The target is a bacterial uroporphyrin-III C-methyltransferase: MNEIKIKRIYEQTVLSDGYRILVDRIWPRGLTKEKAKIYSWKKEIAPSTELRCWFGHNSERFPEFVEKYEEELRVNRESYLFKDECEELLLLDNITFVFAAKSLNENNAAVLKRWVFRNINNILL

The starting binder is a nanobody, numbered sequentially along its chain: QLQLVESGGGLVQAGGSMRLSCAASRNYNSDWVGWHRQAPGKQRELVAKIILGTPDYADSVKGRFTISRDNTKNTVYLQMNSLKVEDTAVYYCAARDDDSGKAYWGQGTQVTVSS

Modelled complex:
């Protein structure tokens, strides 16, 4: 069964990554699309600049960041188009949301993975 | 819509070779083409793919299987060498049509490797 994973963009690429999708608003320093093997860059569904700056990777703000980012996803039409795309891609291969943040579990990719999983009907074929 | 039709399966002795073909009903652009297989009593597994033009393989088939694509014939191939009884499965071709964003699957072709 294919799955959605999250991974720092600087980690080594492996077969099981499948479709690698960059989910940050800002392109990471030091990488090209080709070197990072990025299938697509979905900056239009990344946290707003205001939310990202407010969060500042502050662990104490992460619970509130989750609520605020999920609200941004809920009101953004592009989030649902992205979820539909993910559903189709998962029929073929895994998806890995890649991100630059240093925290492996308190980041926007973790929130987006949770949101997409909840909104997709066919992930457990 | 896009139709994928596999051919080339059948019975082969262990150590033998076989080439599977996956013919498409029309031209299409695809960032992902590949082969899955399903052995009796097992889950379907990815065997080989070409993603963004780069071939990649499951560990169980590396060095024995080669995926290739001929765009002039709208066909994806899986060359299988040094076949093992464990390679016995129904093999499925799959592709993403970049224009529609949809995934398409063939109906599968049986490969049986006898000892």
């Amino acid at each position: 069964m294919n799955e959605i994973k999250i991974k720092r963009i600087y980690e080594q690429t492996v077969l099981s990554d499948g479709y690698r999708i960059l989910v940050d608003r800002i392109w990471p320093r030091g990488l090209t699309k080709e070197k990072a093997k990025i299938y697509s860059w979905k900056k239009e569904i990344a946290p707003s600049t205001e939310l990202r700056c407010w969060f500042g990777h502050n662990s104490e703000r992460f619970p509130e960041f989750v609520e605020k980012y999920e609200e941004e996803l809920r009101v953004n039409r592009e989030s649902y188009l992205f979820k539909d795309e993910c559903e189709e891609l998962l029929l073929l291969d895994n998806i890995t949301f890649v991100f630059a943040a240093k925290s492996l579990n308190e980041n926007n990719a973790a929130v987006l993975k949770r949101w997409v999983f909840r909104n997709i009907n066919n992930i457990l074929l | 819509q896009l139709q994928l039709v596999e051919s080339g399966g059948g019975l082969v002795q262990a150590g033998g070779s076989m080439r599977l073909s996956c013919a498409a009903s029309r031209n299409y652009n695809s960032d992902w083409v590949g082969w899955h297989r399903q052995a009796p009593g097992k889950q379907r597994e990815l065997v080989a793919k070409i993603i963004l033009g780069t071939p990649d393989y499951a560990d169980s088939v590396k060095g024995r299987f080669t995926i290739s694509r001929d765009n002039t014939k709208n066909t994806v191939y899986l060359q299988m060498n040094s076949l093992k009884v464990e390679d016995t499965a129904v093999y499925y071709c799959a592709a993403r049509d970049d224009d529609s964003g949809k995934a398409y699957w063939g109906q599968g072709t049986q490969v049986t490797v006898s000892s």

The site combines helical target residues (Leu15, Glu85, Glu88, Leu89, Leu91, Leu92), a strand bearing Tyr19 and Arg20, and loop residues including Lys37, Tyr39 and Asp93. Nothing here is measured: the structures and outcomes all come from prediction.

At the outset, the binder's CDR1 sets Asp31 against target Tyr39, and Trp32 against target Tyr19, Leu92 and Asp93. Its CDR2 reaches target Leu15, Tyr19, Tyr39 and Asp93, while CDR3 and the framework gather around target Leu92. Each step edits the baseline, the best binder so far.

Q: What happens with W32G in CDR1, L52Y in CDR2, and A95F and A103F in CDR3?

A: The modelled interface deteriorates sharply, and the binder can no longer be placed reliably. Glycine removes the ring that lay against target Tyr19 and Leu92, while two phenylalanines add bulk where alanines sat near that same leucine. Either a cavity or crowding could be responsible, but the four edits cannot be separated here.

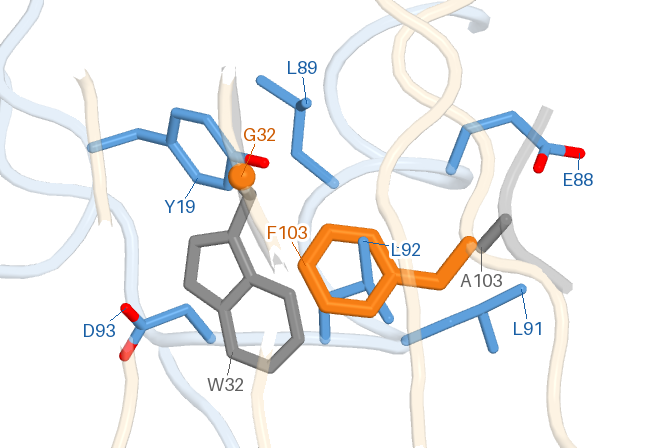
A103F and W32G laid onto the earlier pose near target Tyr19, Glu88 and Leu92, with old side chains gray, new ones orange and target residues blue. Here and below, any dashes link polar atoms that lie close in one sampled model; a bond that most other predictions lack is treated as absent in the text.

Q: What does L52Y do alone?

A: It comes out far behind in the prediction. Either side chain rests on target Tyr39, but with tyrosine present, binder Asp31 stops packing there. The larger ring may disturb how its neighbours share that surface.

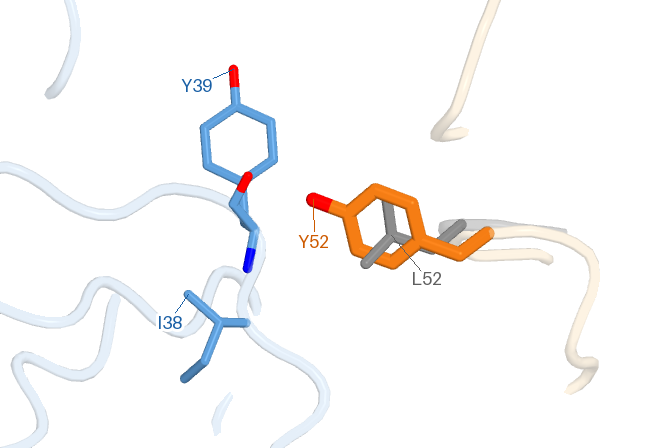
L52Y beside target Ile38 and Tyr39.

Q: How about I51L, next door in CDR2?

A: The modelled interface improves, and Leu51 enters the baseline. Both isomers lie against target Tyr19, so the contacts do not explain the gain. Leucine's different branching may simply fit more comfortably.

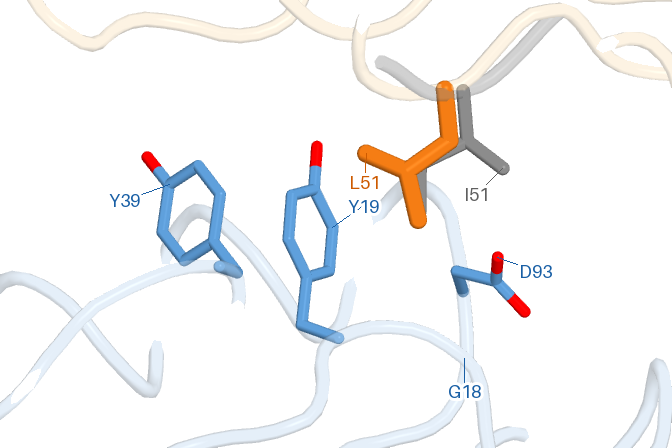
I51L among target Gly18, Tyr19, Tyr39 and Asp93.

Q: What follows from N29D in CDR1 with S100T and K102R in CDR3?

A: The prediction is essentially level, and none is kept. Binder positions 29 and 100 have no lasting contact with the target before or after, and either basic residue at 102 only grazes target Glu88.

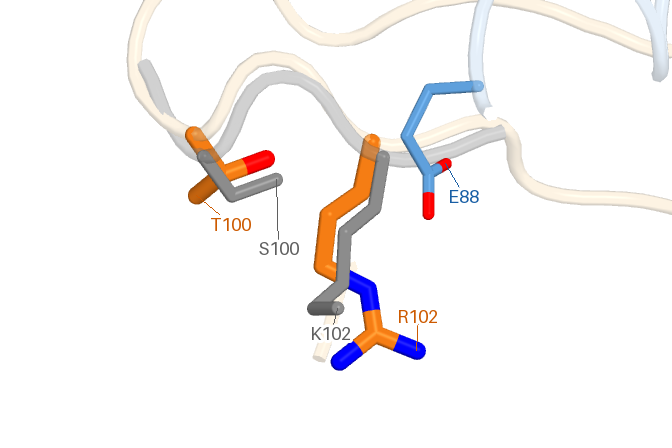
K102R and S100T, shown with target Glu88.

Q: Suppose all three loops change, through D31P, L51Y, R96Y and K102R?

A: This combination is predicted to strengthen binding, and all four edits are carried forward. Where binder Leu51 met only target Tyr19, Tyr51 also lies against Lys37 and Tyr39 and hydrogen-bonds to the target backbone at Arg20, Lys37 and Tyr39. Tyrosine suits such a spot, offering a ring for packing and a hydroxyl for exposed backbone. Nearby, binder Leu52 shifts from target Tyr39 to Lys37, and binder Thr54 gains a hydrogen bond to that lysine.

Binder Pro31 keeps aspartate's packing on target Tyr39 without its hydrogen bond. Binder Tyr96 gives up arginine's bonds to target Tyr39 and Glu85 and lies along Glu88, Leu89 and Leu92, while binder Arg102 stays peripheral. This step alone cannot assign the credit.

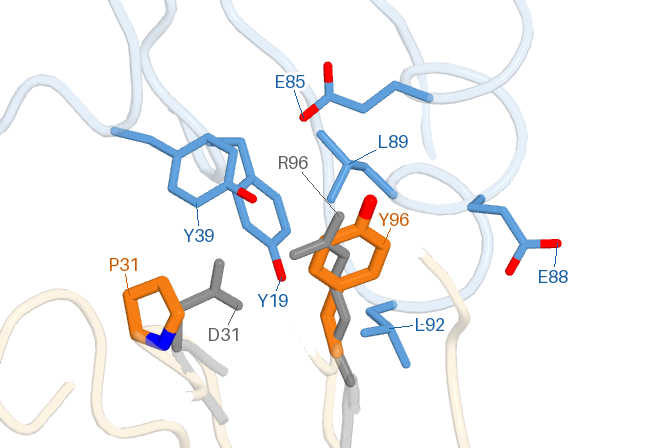
R96Y and D31P with target Tyr39, Glu85, Glu88, Leu89 and Leu92.

Q: What is the effect of K49R in CDR2?

A: The modelled interface holds steady, so Lys49 stays. Arginine preserves the salt bridge to target Asp93 and the hydrogen bond to the backbone of target Leu15. Some added packing on target Leu15 and Tyr39 brings no clear benefit.

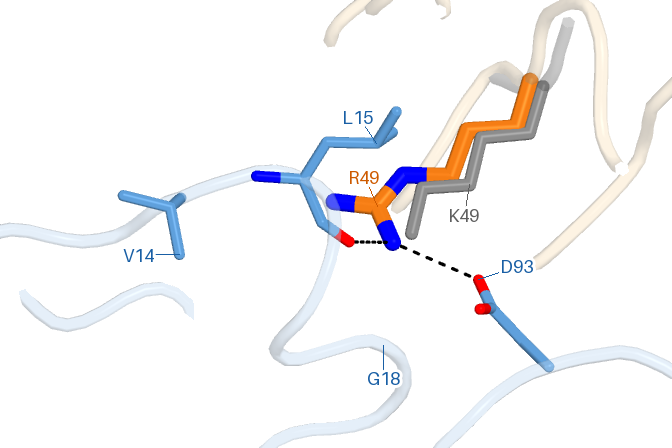
K49R near target Leu15 and Asp93.

Q: Where do Y51L, T54D and Y96R leave the design?

A: Far behind in the prediction. Binder Asp54 forms a salt bridge with target Lys37, and binder Arg96 recovers one with target Glu85. However, Leu51 loses the tyrosine's backbone hydrogen bonds, and binder Leu52 leaves target Lys37. The added charge pairs apparently cannot make up for what is lost.

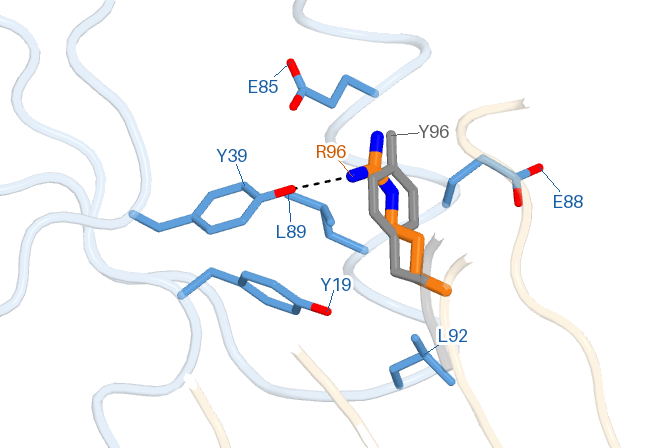
Y96R facing target Tyr39, Glu85 and Leu89.

Q: And if Y51L comes with N29D, T54S and the CDR3 edit D99S?

A: Binding is predicted to weaken greatly. Binder positions 29 and 99 have no steady partner on the target, which points toward CDR2. There Leu51 retains only target Tyr19, and Ser54 lacks threonine's hydrogen bond to target Lys37.

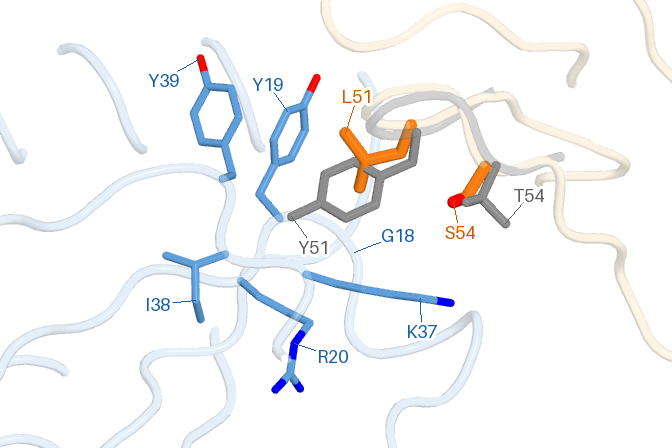
Y51L and T54S with target Tyr19, Arg20, Lys37 and Tyr39.

Q: What comes of changing four aromatic residues, with W32Y, Y51W, Y57K and Y96W?

A: The design falls far behind in the prediction, with no dependable bound arrangement. Binder Tyr57 in CDR2 only brushed target Leu15, but the other three were well engaged. Aromatic rings differ in size and in where their polar atoms sit, so several fits may be spoiled at once.

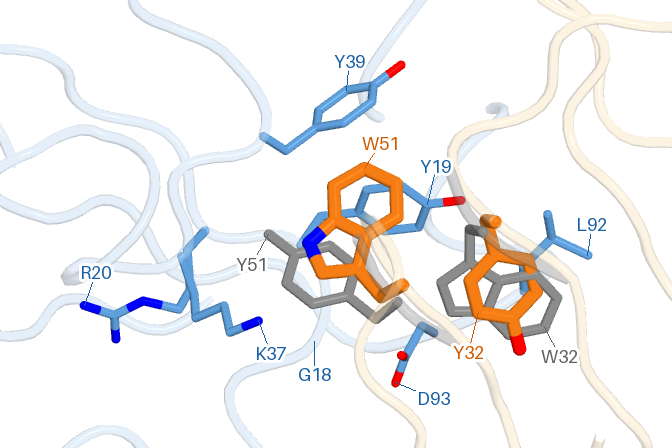
Y51W and W32Y laid onto the earlier pose, near target Tyr19, Tyr39, Leu92 and Asp93.

Q: How does W32Y fare by itself?

A: The modelled interface deteriorates severely. Tyrosine keeps tryptophan's partners, target Tyr19, Leu92 and Asp93, and even adds a hydrogen bond to the Leu92 backbone. The visible loss is the packing of binder His36 on that leucine. The contacts hardly explain so large a drop, though the broader indole may fill the space better.

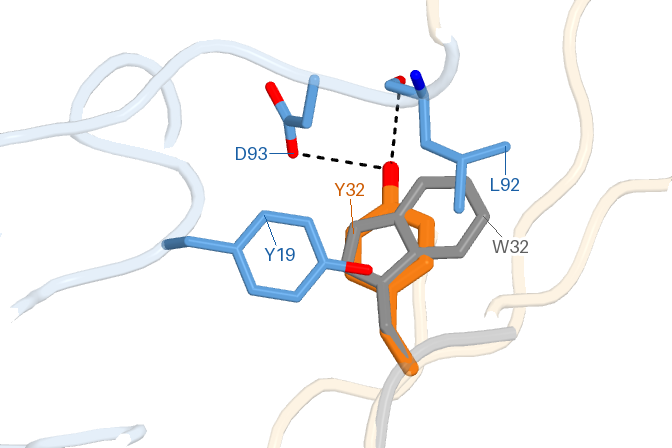
W32Y against target Tyr19, Leu92 and Asp93.

Q: What about T54N and D56E in CDR2, together with D98Y in CDR3?

A: The trio comes out ahead in the prediction and joins the baseline. Binder Asp56 rested on target Leu15, whereas the longer Glu56 forms a salt bridge with target Lys37. Binder positions 54 and 98 give up hydrogen bonds to target Lys37 and Tyr39, respectively. Meanwhile, binder Leu52 regains target Tyr39, and binder Arg102 replaces Tyr96 against target Glu88. The salt bridge is a plausible cause, though it is not tested alone.

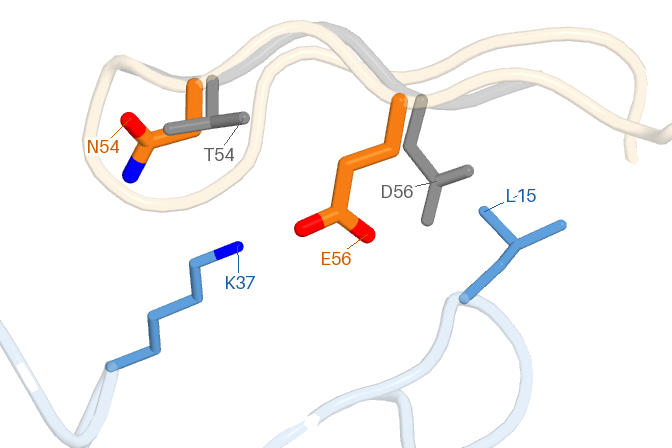
D56E and T54N with target Leu15 and Lys37.

Q: What does K49W do?

A: It is predicted to weaken binding drastically, and no convincing complex emerges. Binder Lys49 paired with target Asp93 and hydrogen-bonded to the backbone of target Leu15. Since arginine is tolerated, the position probably calls for a flexible, positive side chain, and tryptophan is bulky and neutral.

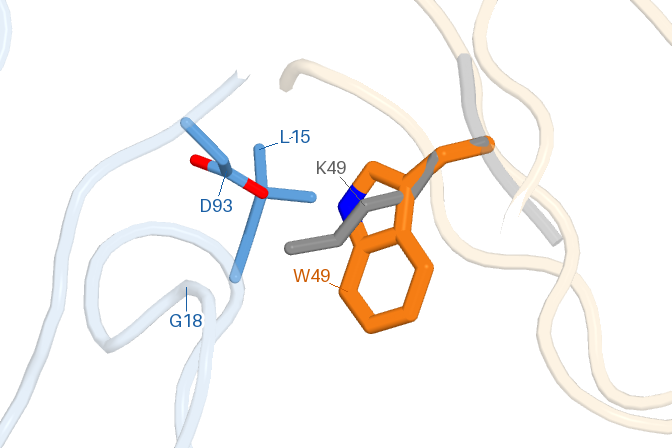
K49W laid onto the earlier pose beside target Leu15, Gly18 and Asp93.

Q: How do Y51L, N54S, Y98D and D99S compare with the baseline?

A: They come out far behind in the prediction. Binder positions 54, 98 and 99 have little or no contact either way. The conspicuous change is at binder positions 51 and 52, which both let go of target Lys37, with 51 also losing target Arg20 and Tyr39.

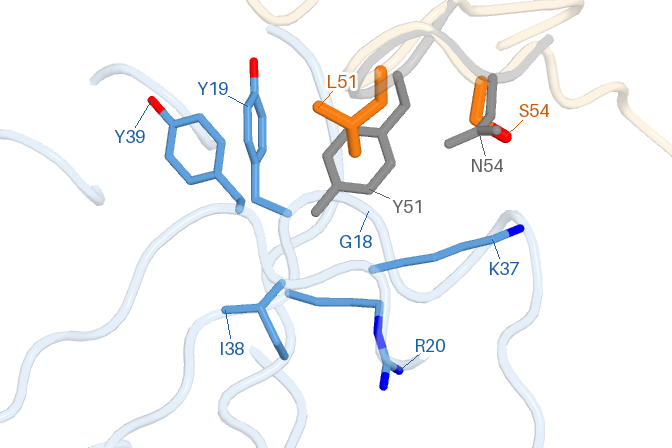
Y51L and N54S near target Tyr19, Arg20, Lys37 and Tyr39.

Q: What if P31D, Y51L, N54T and E56D bring back earlier residues?

A: The modelled interface deteriorates heavily. Binder Asp31 only skims target Tyr39, and binder Leu51 touches target Gly18 and Tyr19 without any hydrogen bond. Binder Asp56 trades the salt bridge with target Lys37 for packing on Leu15. Several holds on one target loop thus loosen together.

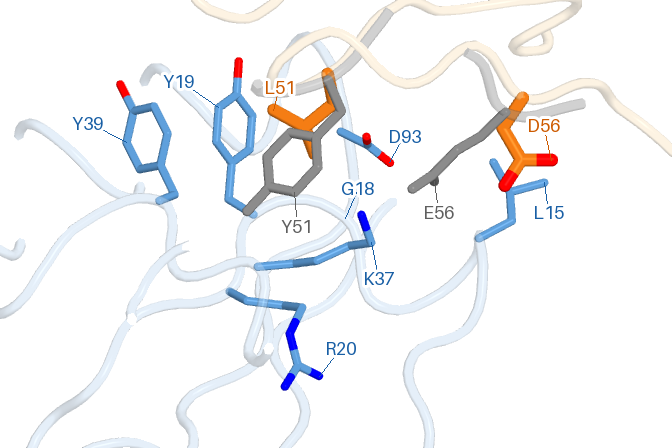
Y51L and E56D with target Leu15, Tyr19, Lys37 and Tyr39.

Q: How does the design respond to W32F?

A: Predicted binding weakens greatly, and the binder's placement becomes uncertain. Phenylalanine is smaller than tryptophan and has no side-chain donor for target Asp93. Tyrosine kept that hydrogen bond and still fell far behind, so the indole's shape probably matters too.

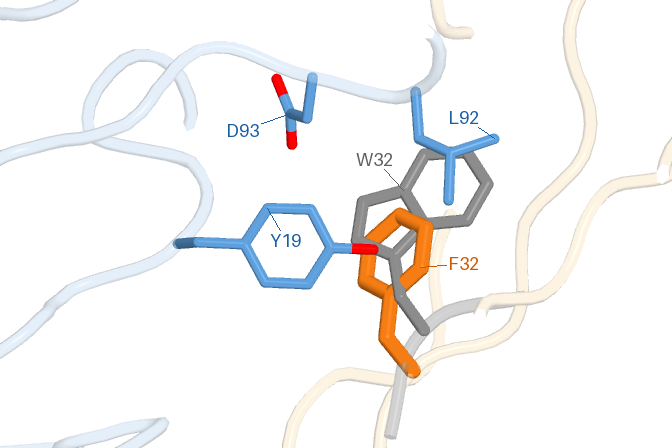
W32F with target Tyr19, Leu92 and Asp93.

Q: And R102K in CDR3?

A: The prediction scarcely moves, and Arg102 remains. Lysine lies against target Glu88 as arginine does, suggesting that either long, positive side chain serves. New packing between binder Tyr98 and target Tyr39 makes no evident difference.

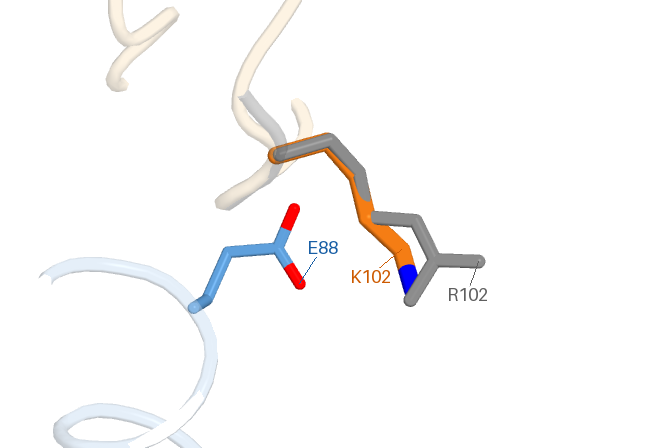
R102K beside target Glu88.

Q: What happens when Y51L is the only edit?

A: The modelled interface deteriorates sharply. Leucine keeps target Tyr19 but loses the packing on Lys37 and Tyr39 and all of tyrosine's backbone hydrogen bonds. Binder Leu52 and Glu56 also release target Lys37, and binder Tyr96 slips off target Leu92. This isolates the value of Tyr51, which seems both to anchor the binder and to position its neighbours.

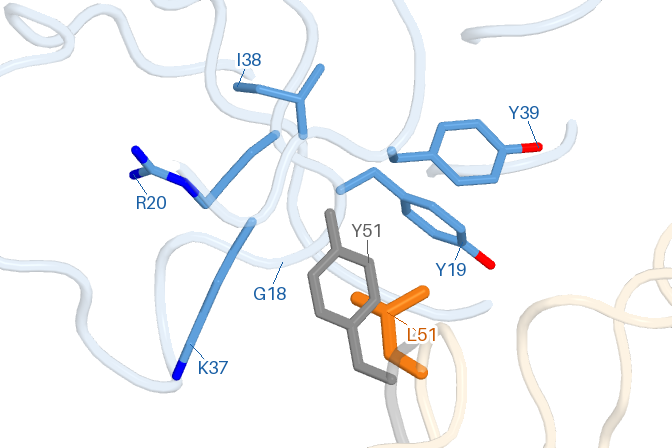
Y51L among target Tyr19, Arg20, Lys37 and Tyr39.

Q: What results from combining Y51L, R102K and A103F?

A: The variant lands far behind in the prediction and cannot be placed with confidence. Binder Ala103 sat against target Glu88, Leu91 and Leu92, with its backbone hydrogen-bonded to Glu88. Neither of the other edits alone makes the placement uncertain, so crowding by phenylalanine is a reasonable suspicion, although Y51L is already very costly.

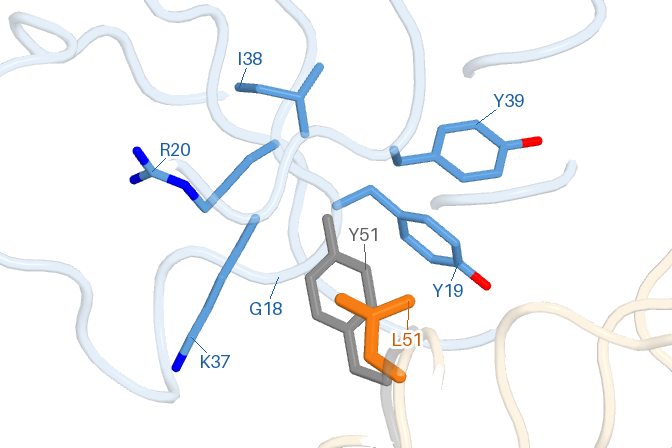
Y51L laid onto the earlier pose near target Tyr19, Lys37 and Tyr39.

Q: What does reversing a charge with R102D do?

A: It is predicted to weaken binding, though less severely than Y51L. Where arginine lay against target Glu88, aspartate puts one negative charge near another. Repulsion is the likely cost, even though binder Tyr96 regains contact with that glutamate.

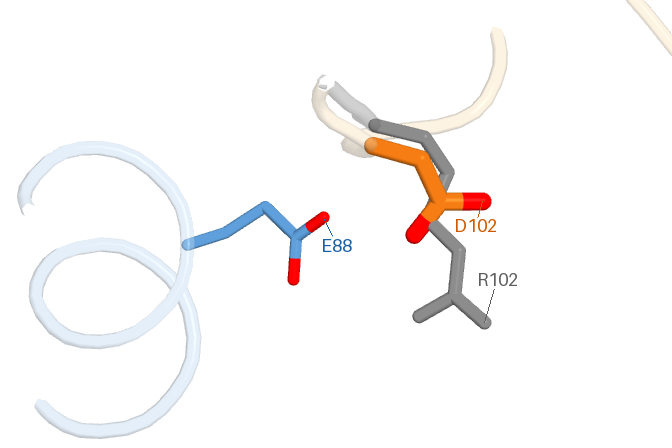
R102D next to target Glu88.

The best design overall carries D31P, I51Y, T54N, D56E, R96Y, D98Y and K102R. It comes out far ahead of the start in the prediction, with a confidently modelled interface.

Its sequence is: QLQLVESGGGLVQAGGSMRLSCAASRNYNSPWVGWHRQAPGKQRELVAKIYLGNPEYADSVKGRFTISRDNTKNTVYLQMNSLKVEDTAVYYCAAYDYDSGRAYWGQGTQVTVSS

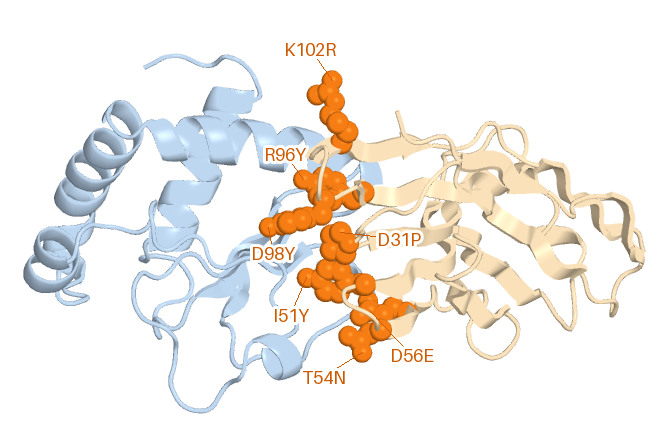
The whole final complex, with the target pale blue, the binder pale orange and side chains that differ from the start as orange spheres.

What, then, does this target want? The predictions favor two particular aromatic residues on the binder: Trp32, against target Tyr19, Leu92 and Asp93, and Tyr51, which combines packing with hydrogen bonds to the target backbone at Arg20, Lys37 and Tyr39. They also favor lysine or arginine at binder positions 49 and 102, facing target Asp93 and Glu88, respectively. Binder Glu56 opposite target Lys37 fits the same pattern of matched charges, although its support comes only from combined edits.

Around these, the favored design surrounds target Leu92 with binder His36, Tyr96, Ala103 and Trp105, and covers target Tyr39 with binder Pro31 and Leu52. On the binder, the predictions argue against smaller rings at 32, tryptophan at 49, an aliphatic residue in place of Tyr51, tyrosine at 52, a negative charge at 102 and, less certainly, bulk at 103.